User: The starting design is a 91-residue minibinder against a DUF5666 domain-containing protein from Actinomycetes. How does it sit on the target?

Target: MRGTVAALLGCLVLTGCASDWQAEVTYEVTKVYDYKMSAGSDPVKRAQLELSGSAPSGVLAKDSLSPQTVDLADISGSAEVGDKVTCTAKQHSRGATQTNPVQTELSGCRKA

Starting design: MSLFFNRLSLLQQRFRHYKDVWRLIHIIKEALKYNVEEPDEGSYDQINDVRELVYKLEEEAKKRGAPPEVLKEAVDLINTIISEIIRELEQ

Co-folded model of the target and the binder:
Amino acid sequence: MRGTVAALLGCLVLTGCASDWQAEVTYEVTKVYDYKMSAGSDPVKRAQLELSGSAPSGVLAKDSLSPQTVDLADISGSAEVGDKVTCTAKQHSRGATQTNPVQTELSGCRKA
Amino acid sequence: MSLFFNRLSLLQQRFRHYKDVWRLIHIIKEALKYNVEEPDEGSYDQINDVRELVYKLEEEAKKRGAPPEVLKEAVDLINTIISEIIRELEQ
């Protein structure tokens, strides 16, 4: 007796619905370096962040959570290599129109 | 790798009447060329920035009603170039 089959089929009609995930994630700063996107860009300092510990539950794409980079100036607290940094991490899947890997957006990064 | 960029330029011209779509493809192309020509510690970071631009490209093309089949070809090619760059960085 699986009366939920019709409900599941109704959900299948909505295949391609967007999904969202958000959590506070703690990283370790593993590098600081000069970054340019193209030959004509001015360099900025960026920090490479690697996940400290386990991925939070429900993450949409675990592999996109780490490594990450942020502008060094966007981290509150003057982070250096070896420091722990906590950020709000968001992932958004566009469903059926998604043509590239799910991306992680970081915001509110601060030295832990 | 020059064959991929030549094809991307041909696909880009299919969007000549969609100014913002054309411009996003141009920016992506120039960034990927730079990564190929000048790989450094920022190369993976730059790939992540390019992936954000691809997301914006898809949103802008959808908003403007740009032809979805041509967009898919362009995005698939961009992702192929990214994969080849990653392979080279890991050697």

Model: The calculation finds no reliable placement for it, so its contacts are unknown. Every structure and outcome here is predicted, and none rests on a binding measurement. Substitutions are made in the binder, always on the best design so far, called the parent sequence.

User: What does Y34M in helix 2 do?

Model: It ranks worse than the start. The binder still has no dependable pose, so contacts cannot explain why.

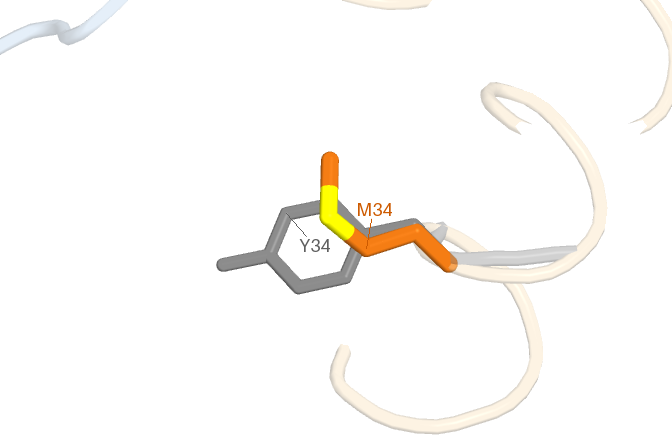
Y34M, with the old binder laid onto the new pose and no target residue near enough to draw; close-ups show old side chains gray, new ones orange and target residues blue. Only one of the repeated predictions is pictured each time, with dashes for its possible hydrogen bonds; the description keeps to bonds found in a majority of the models.

User: And E41D/D49G/V54I, spanning a loop and helix 3?

Model: This design scores below the start and remains unplaced. Glycine may destabilize the helix, but its effect is not isolated.

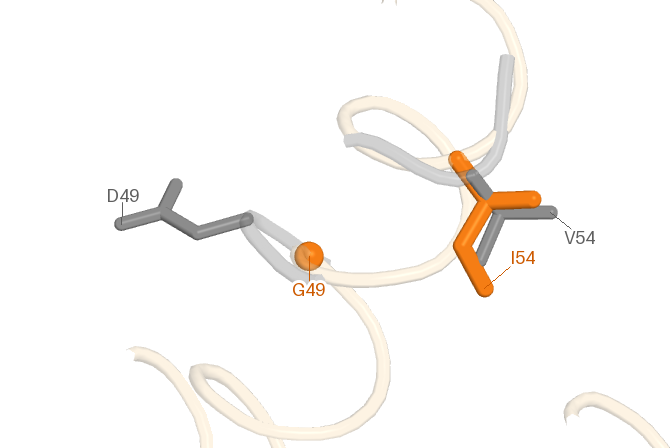
D49G/V54I, with the old binder on the new pose and no target residue nearby.

User: What about D45L/E58R/E59Y in helix 3?

Model: Replacing these three acids is disfavored by the calculation. No trustworthy pose emerges to suggest a reason.

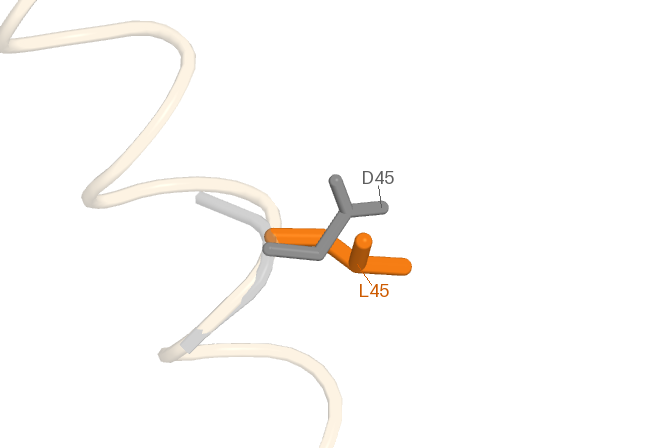
D45L, with the old binder on the new pose and no target residue nearby.

User: How does Y34Q/E52L fare?

Model: It ranks about level with the start, which stays the parent sequence. Placement is still uncertain.

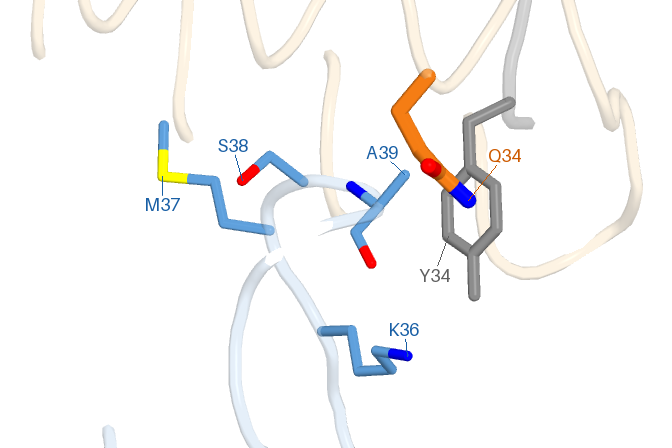
Y34Q beside target K36, M37, S38 and A39.

User: And E52K in helix 3?

Model: E52 has no assignable contacts. Reversing its charge is predicted to strengthen binding, and this becomes the parent sequence. The binder now has a defined pose, with the K52 backbone hydrogen-bonding to target Q103. That bond does not require a lysine side chain, so the benefit may come from a more suitable local charge.

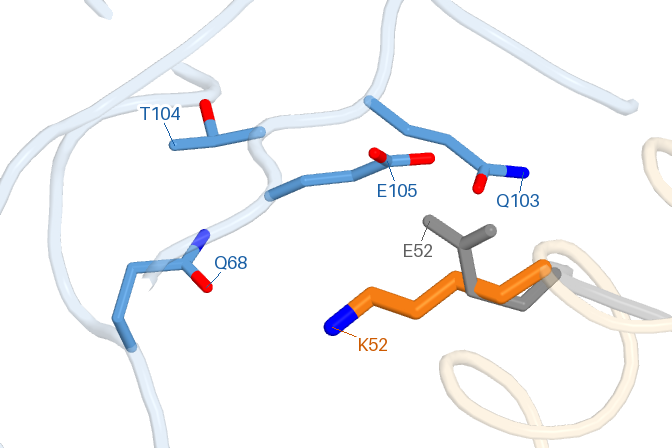
E52K with target Q68, Q103, T104 and E105.

User: What happens with A31R/K52I/V54A?

Model: Binder A31 rests against target M37, K52 bonds to target Q103, and V54 grazes target N100. The design ranks far worse and loses its reliable pose. Crowding by arginine or loss of the lysine could contribute.

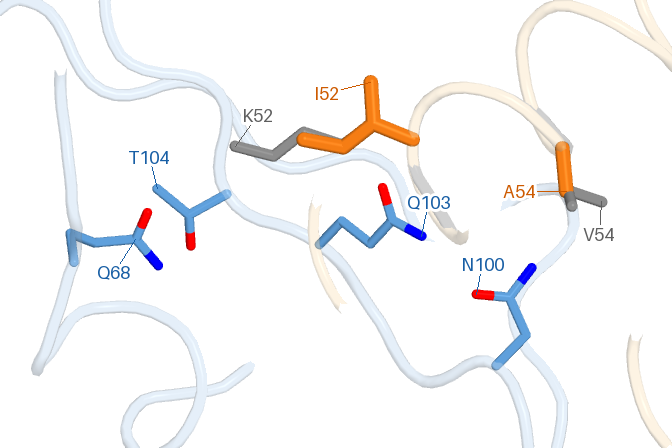
K52I/V54A laid onto the earlier pose, with target Q68, N100, Q103 and T104.

User: What about V50M?

Model: V50, in helix 3, only brushes target M37. Methionine scores below the parent sequence and leaves the placement uncertain. Perhaps the longer side chain lacks room.

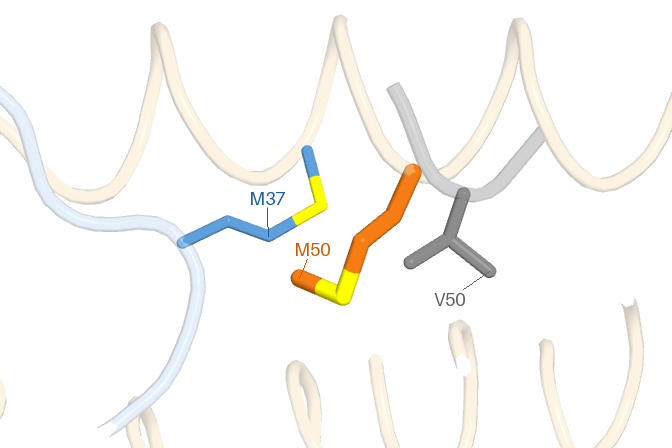
V50M beside target M37.

User: And D49W?

Model: Binder D49 hydrogen-bonds to target Y35, lies against target M37 and forms a salt bridge with target R46. Tryptophan is predicted to weaken binding greatly, and no convincing pose remains. A bulky, neutral ring probably cannot replace the small carboxylate's polar interactions.

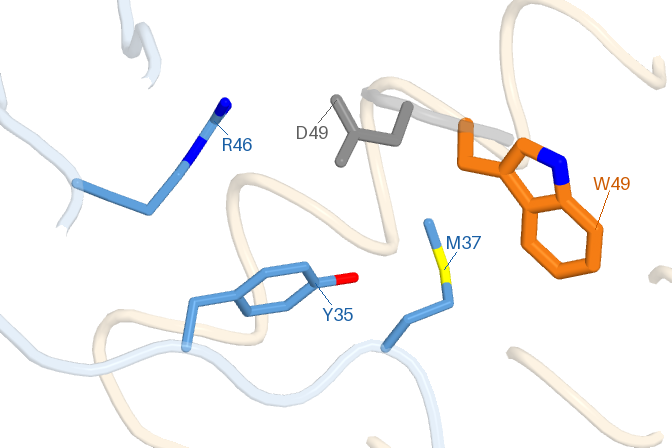
D49W with target Y35, M37 and R46.

User: How does D49Y compare with the parent sequence?

Model: It replaces the same aspartate facing target Y35, M37 and R46, and is far inferior by the score. The pose is again unresolved. Tyrosine can hydrogen-bond, but that apparently does not make up for its bulk and missing charge.

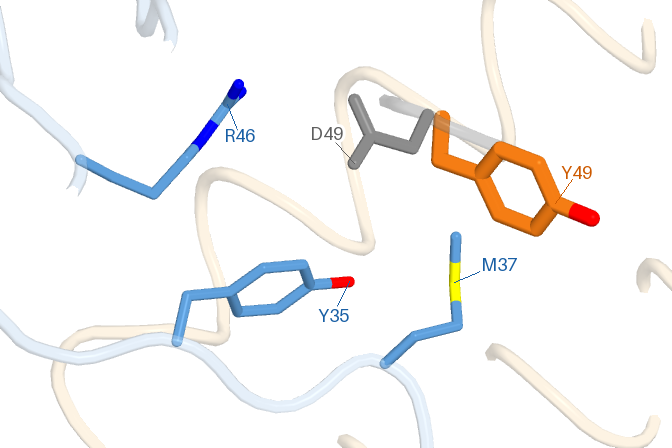
D49Y with target Y35, M37 and R46.

User: What does E30Q/K52E/V54S do?

Model: Binder E30 and V54 lightly touch target S38 and N100, respectively, while K52 bonds to target Q103. The design scores far below the parent sequence and cannot be placed reliably. Undoing E52K is a plausible cause, though the other substitutions may contribute.

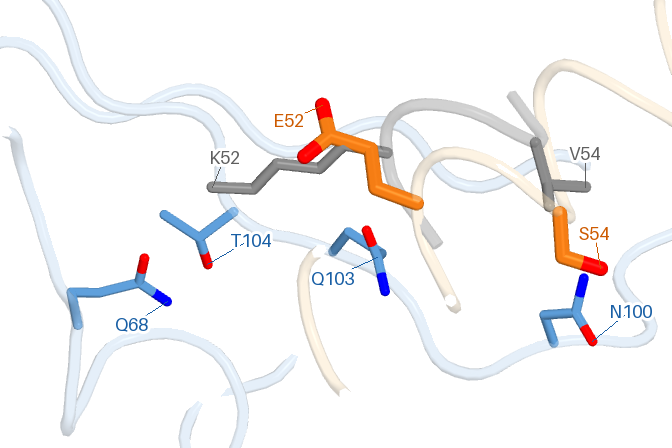
K52E/V54S with target Q68, N100, Q103 and T104.

User: And D45E/E59A?

Model: Binder D45 hydrogen-bonds to target Y33 and T69, leans on target Y35 and pairs with target R46. E59 has no stable partner. The ranking hardly moves, so the parent sequence stays. E45 keeps the salt bridge and the bond to target Y33 but loses target T69. Elsewhere, binder Q46 shifts its hydrogen bond from the backbone of target M37 to that of K36, and binder Y34 loses contact with target K36. Retaining the acid may explain the tolerance.

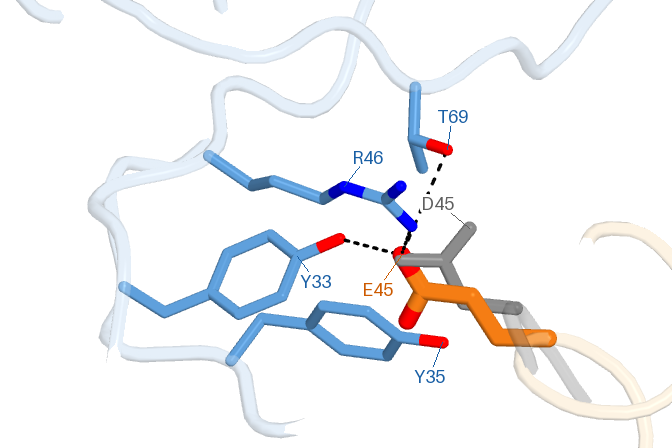
D45E with target Y33, Y35, R46 and T69.

User: What about G42H/Q46R?

Model: Loop residue G42 just reaches target Y35. Q46, in helix 3, sits against target Y35 and M37 and bonds to the latter's backbone. The pair ranks far better and becomes the parent sequence. H42 packs against target Y33 and Y35, while binder R46 keeps the glutamine's packing and hydrogen-bonds to the backbone of target K36. Covering the tyrosines with a side chain where glycine has none probably helps, but neither substitution can be credited alone.

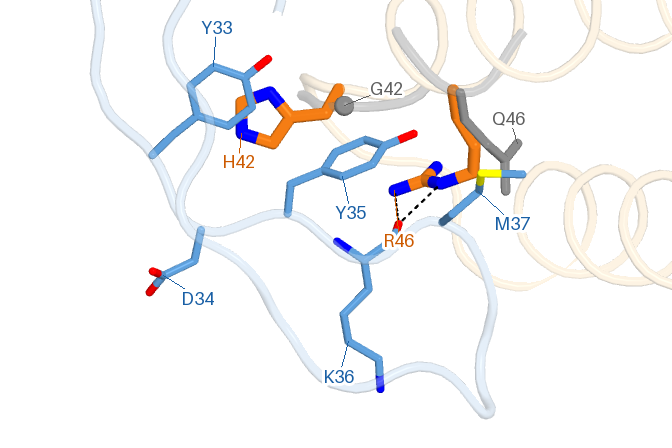
G42H/Q46R with target Y33, D34, Y35, K36 and M37.

User: How does H42M fare?

Model: H42 lies on target Y33 and Y35. Methionine scores about the same and is not carried forward. It covers both rings too, suggesting that this packing needs no chemistry specific to histidine.

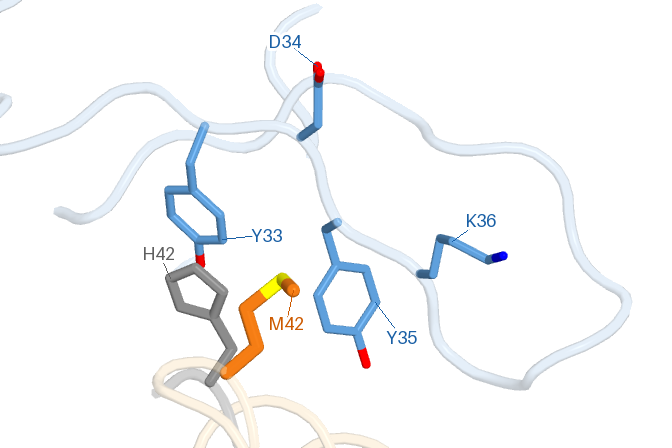
H42M with target Y33, D34, Y35 and K36.

User: And D45Y/R46E/R51Q?

Model: Binder D45 has polar links to target Y33, T69 and R46. The binder's own R46 engages target Y35, K36 and M37, and its R51 rests on target P101. The design is strongly disfavored by the calculation, with no dependable pose. Glutamate cannot donate arginine's hydrogen bond to the target backbone, which may matter, but the three effects are inseparable here.

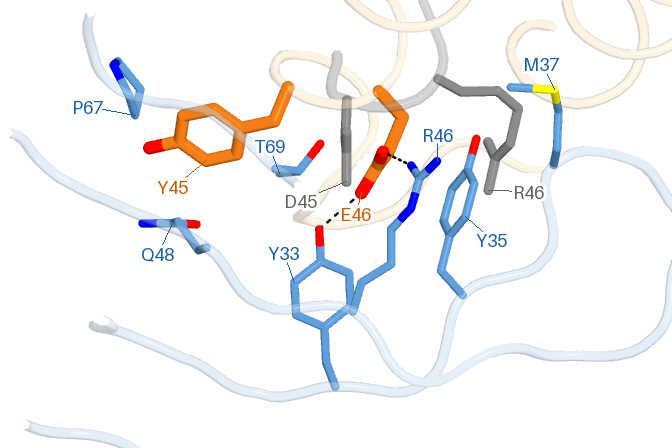
D45Y/R46E with target Y33, Y35, M37, R46, Q48, P67 and T69.

User: What does F5L/V70L/L71I do?

Model: These positions in helices 1 and 4 make no lasting target contact. The ranking is essentially unchanged, and the parent sequence stays. The replacements are also hydrophobic and off the interface, which likely explains it.

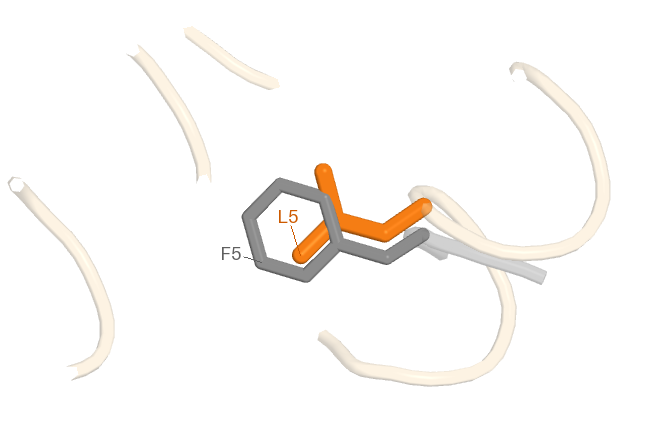
F5L, with no target residue close enough to draw.

User: What about I27N/S83E?

Model: I27, in helix 2, skims target M37, and S83, in helix 4, has no steady partner. The design scores about level and is not kept. N27 loses the light contact while E83 meets target T99, so both changes may be minor, or they may cancel.

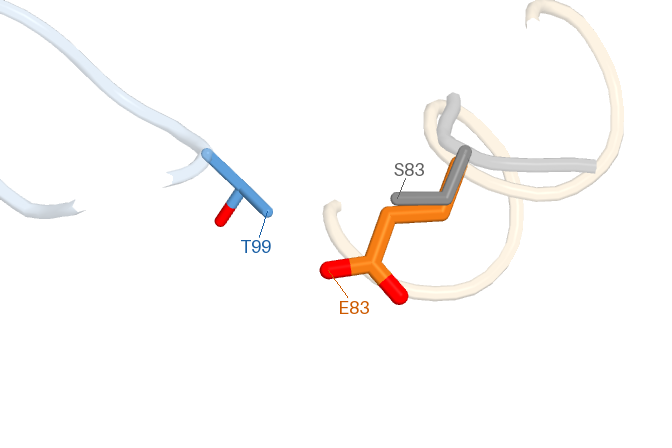
S83E beside target T99.

User: And D49F?

Model: D49 still engages target Y35, M37 and R46. Phenylalanine ranks far worse. It touches target M37, but the hydrogen bond and salt bridge vanish, and binder Y34 and L53 lose their packing on that methionine. All three aromatic replacements thus suggest that this site suits a small acid.

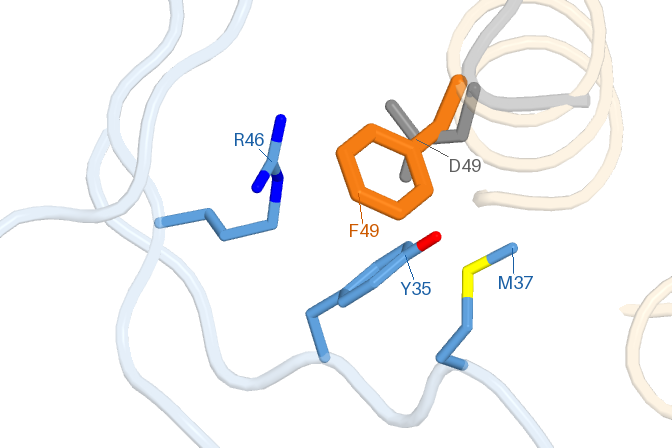
D49F with target Y35, M37 and R46.

User: How does E30K/Y34R/L53D fare?

Model: Binder E30 grazes target S38, Y34 lies along target K36 through A39, and L53 presses on target M37. The combination is predicted to weaken binding sharply, and the placement becomes uncertain. Putting charges where a ring and a leucine enclose the nonpolar methionine is a likely cost.

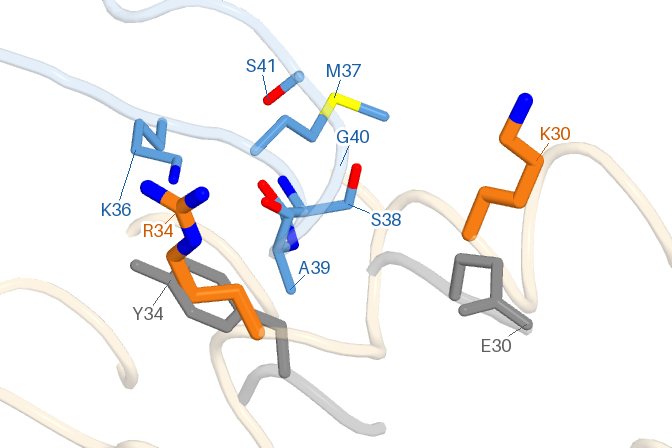
E30K/Y34R laid onto the earlier pose, with target K36 through S41.

User: What about H42Y/D45Y/Y55F?

Model: Binder H42 covers target Y33 and Y35, D45 engages target Y33, Y35, R46 and T69, and Y55 in helix 3 meets target H92. This design scores above the parent sequence and replaces it. Y42 packs against target Y33 and hydrogen-bonds to target K31. Y45 gives up the salt bridge, bonds to target Q48 and lies against target Q48, P67 and T69. F55 contacts target H92 and R94. Broader aromatic coverage may explain the gain, though no substitution is isolated. D45Y also appears in the disfavored D45Y/R46E/R51Q, so a combination's outcome need not describe each member.

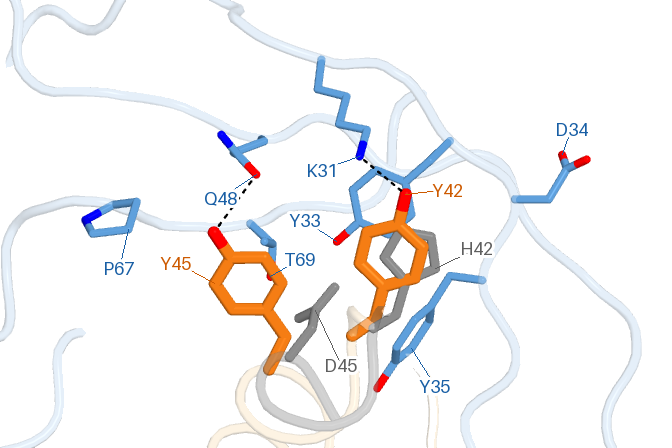
H42Y/D45Y with target K31, Y33, D34, Y35, Q48, P67 and T69.

User: Which design is best overall?

Model: That one, which carries G42Y/D45Y/Q46R/E52K/Y55F relative to the start. It ranks far better than the start and has a confidently predicted interface.

Final design: MSLFFNRLSLLQQRFRHYKDVWRLIHIIKEALKYNVEEPDEYSYYRINDVRKLVFKLEEEAKKRGAPPEVLKEAVDLINTIISEIIRELEQ

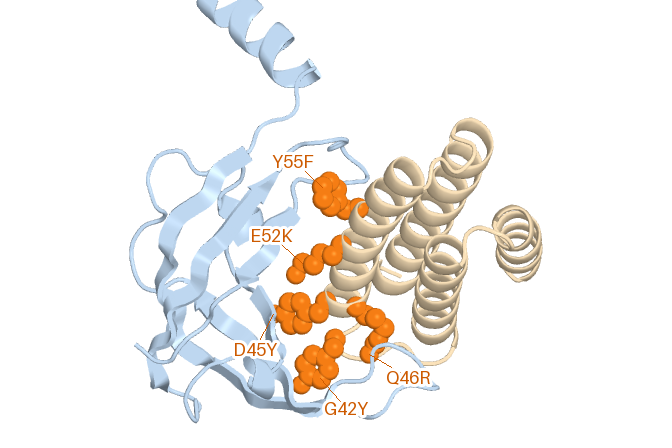
The final complex, with the target pale blue, the binder pale orange and side chains that differ from the start as orange spheres.

User: What does this target want from a binder?

Model: The predictions favor an interface carried by helix 3, supported by the preceding loop and helix 2. The clearest preference is aspartate at binder position 49, pairing with target Y35 and R46. Nearby, binder A31, Y34 and L53 give target M37 a largely nonpolar surround. Lysine is favored over glutamate at binder position 52, although contacts do not establish why.

Evidence from combined substitutions favors a sizable side chain at binder position 42 over target Y33, arginine at 46 reaching the target backbone, and aromatic rings at 45 and 55. In the final model, binder E41 and E58 also form salt bridges with target K31 and R94, respectively, and binder R51 engages target T99, P101 and Q103, though none of these three is varied alone.

The predictions argue against aromatic rings at binder position 49 and methionine at 50. Less directly, they disfavor acids at binder positions 46 and 52, and charged replacements for A31, Y34 and L53 around target M37.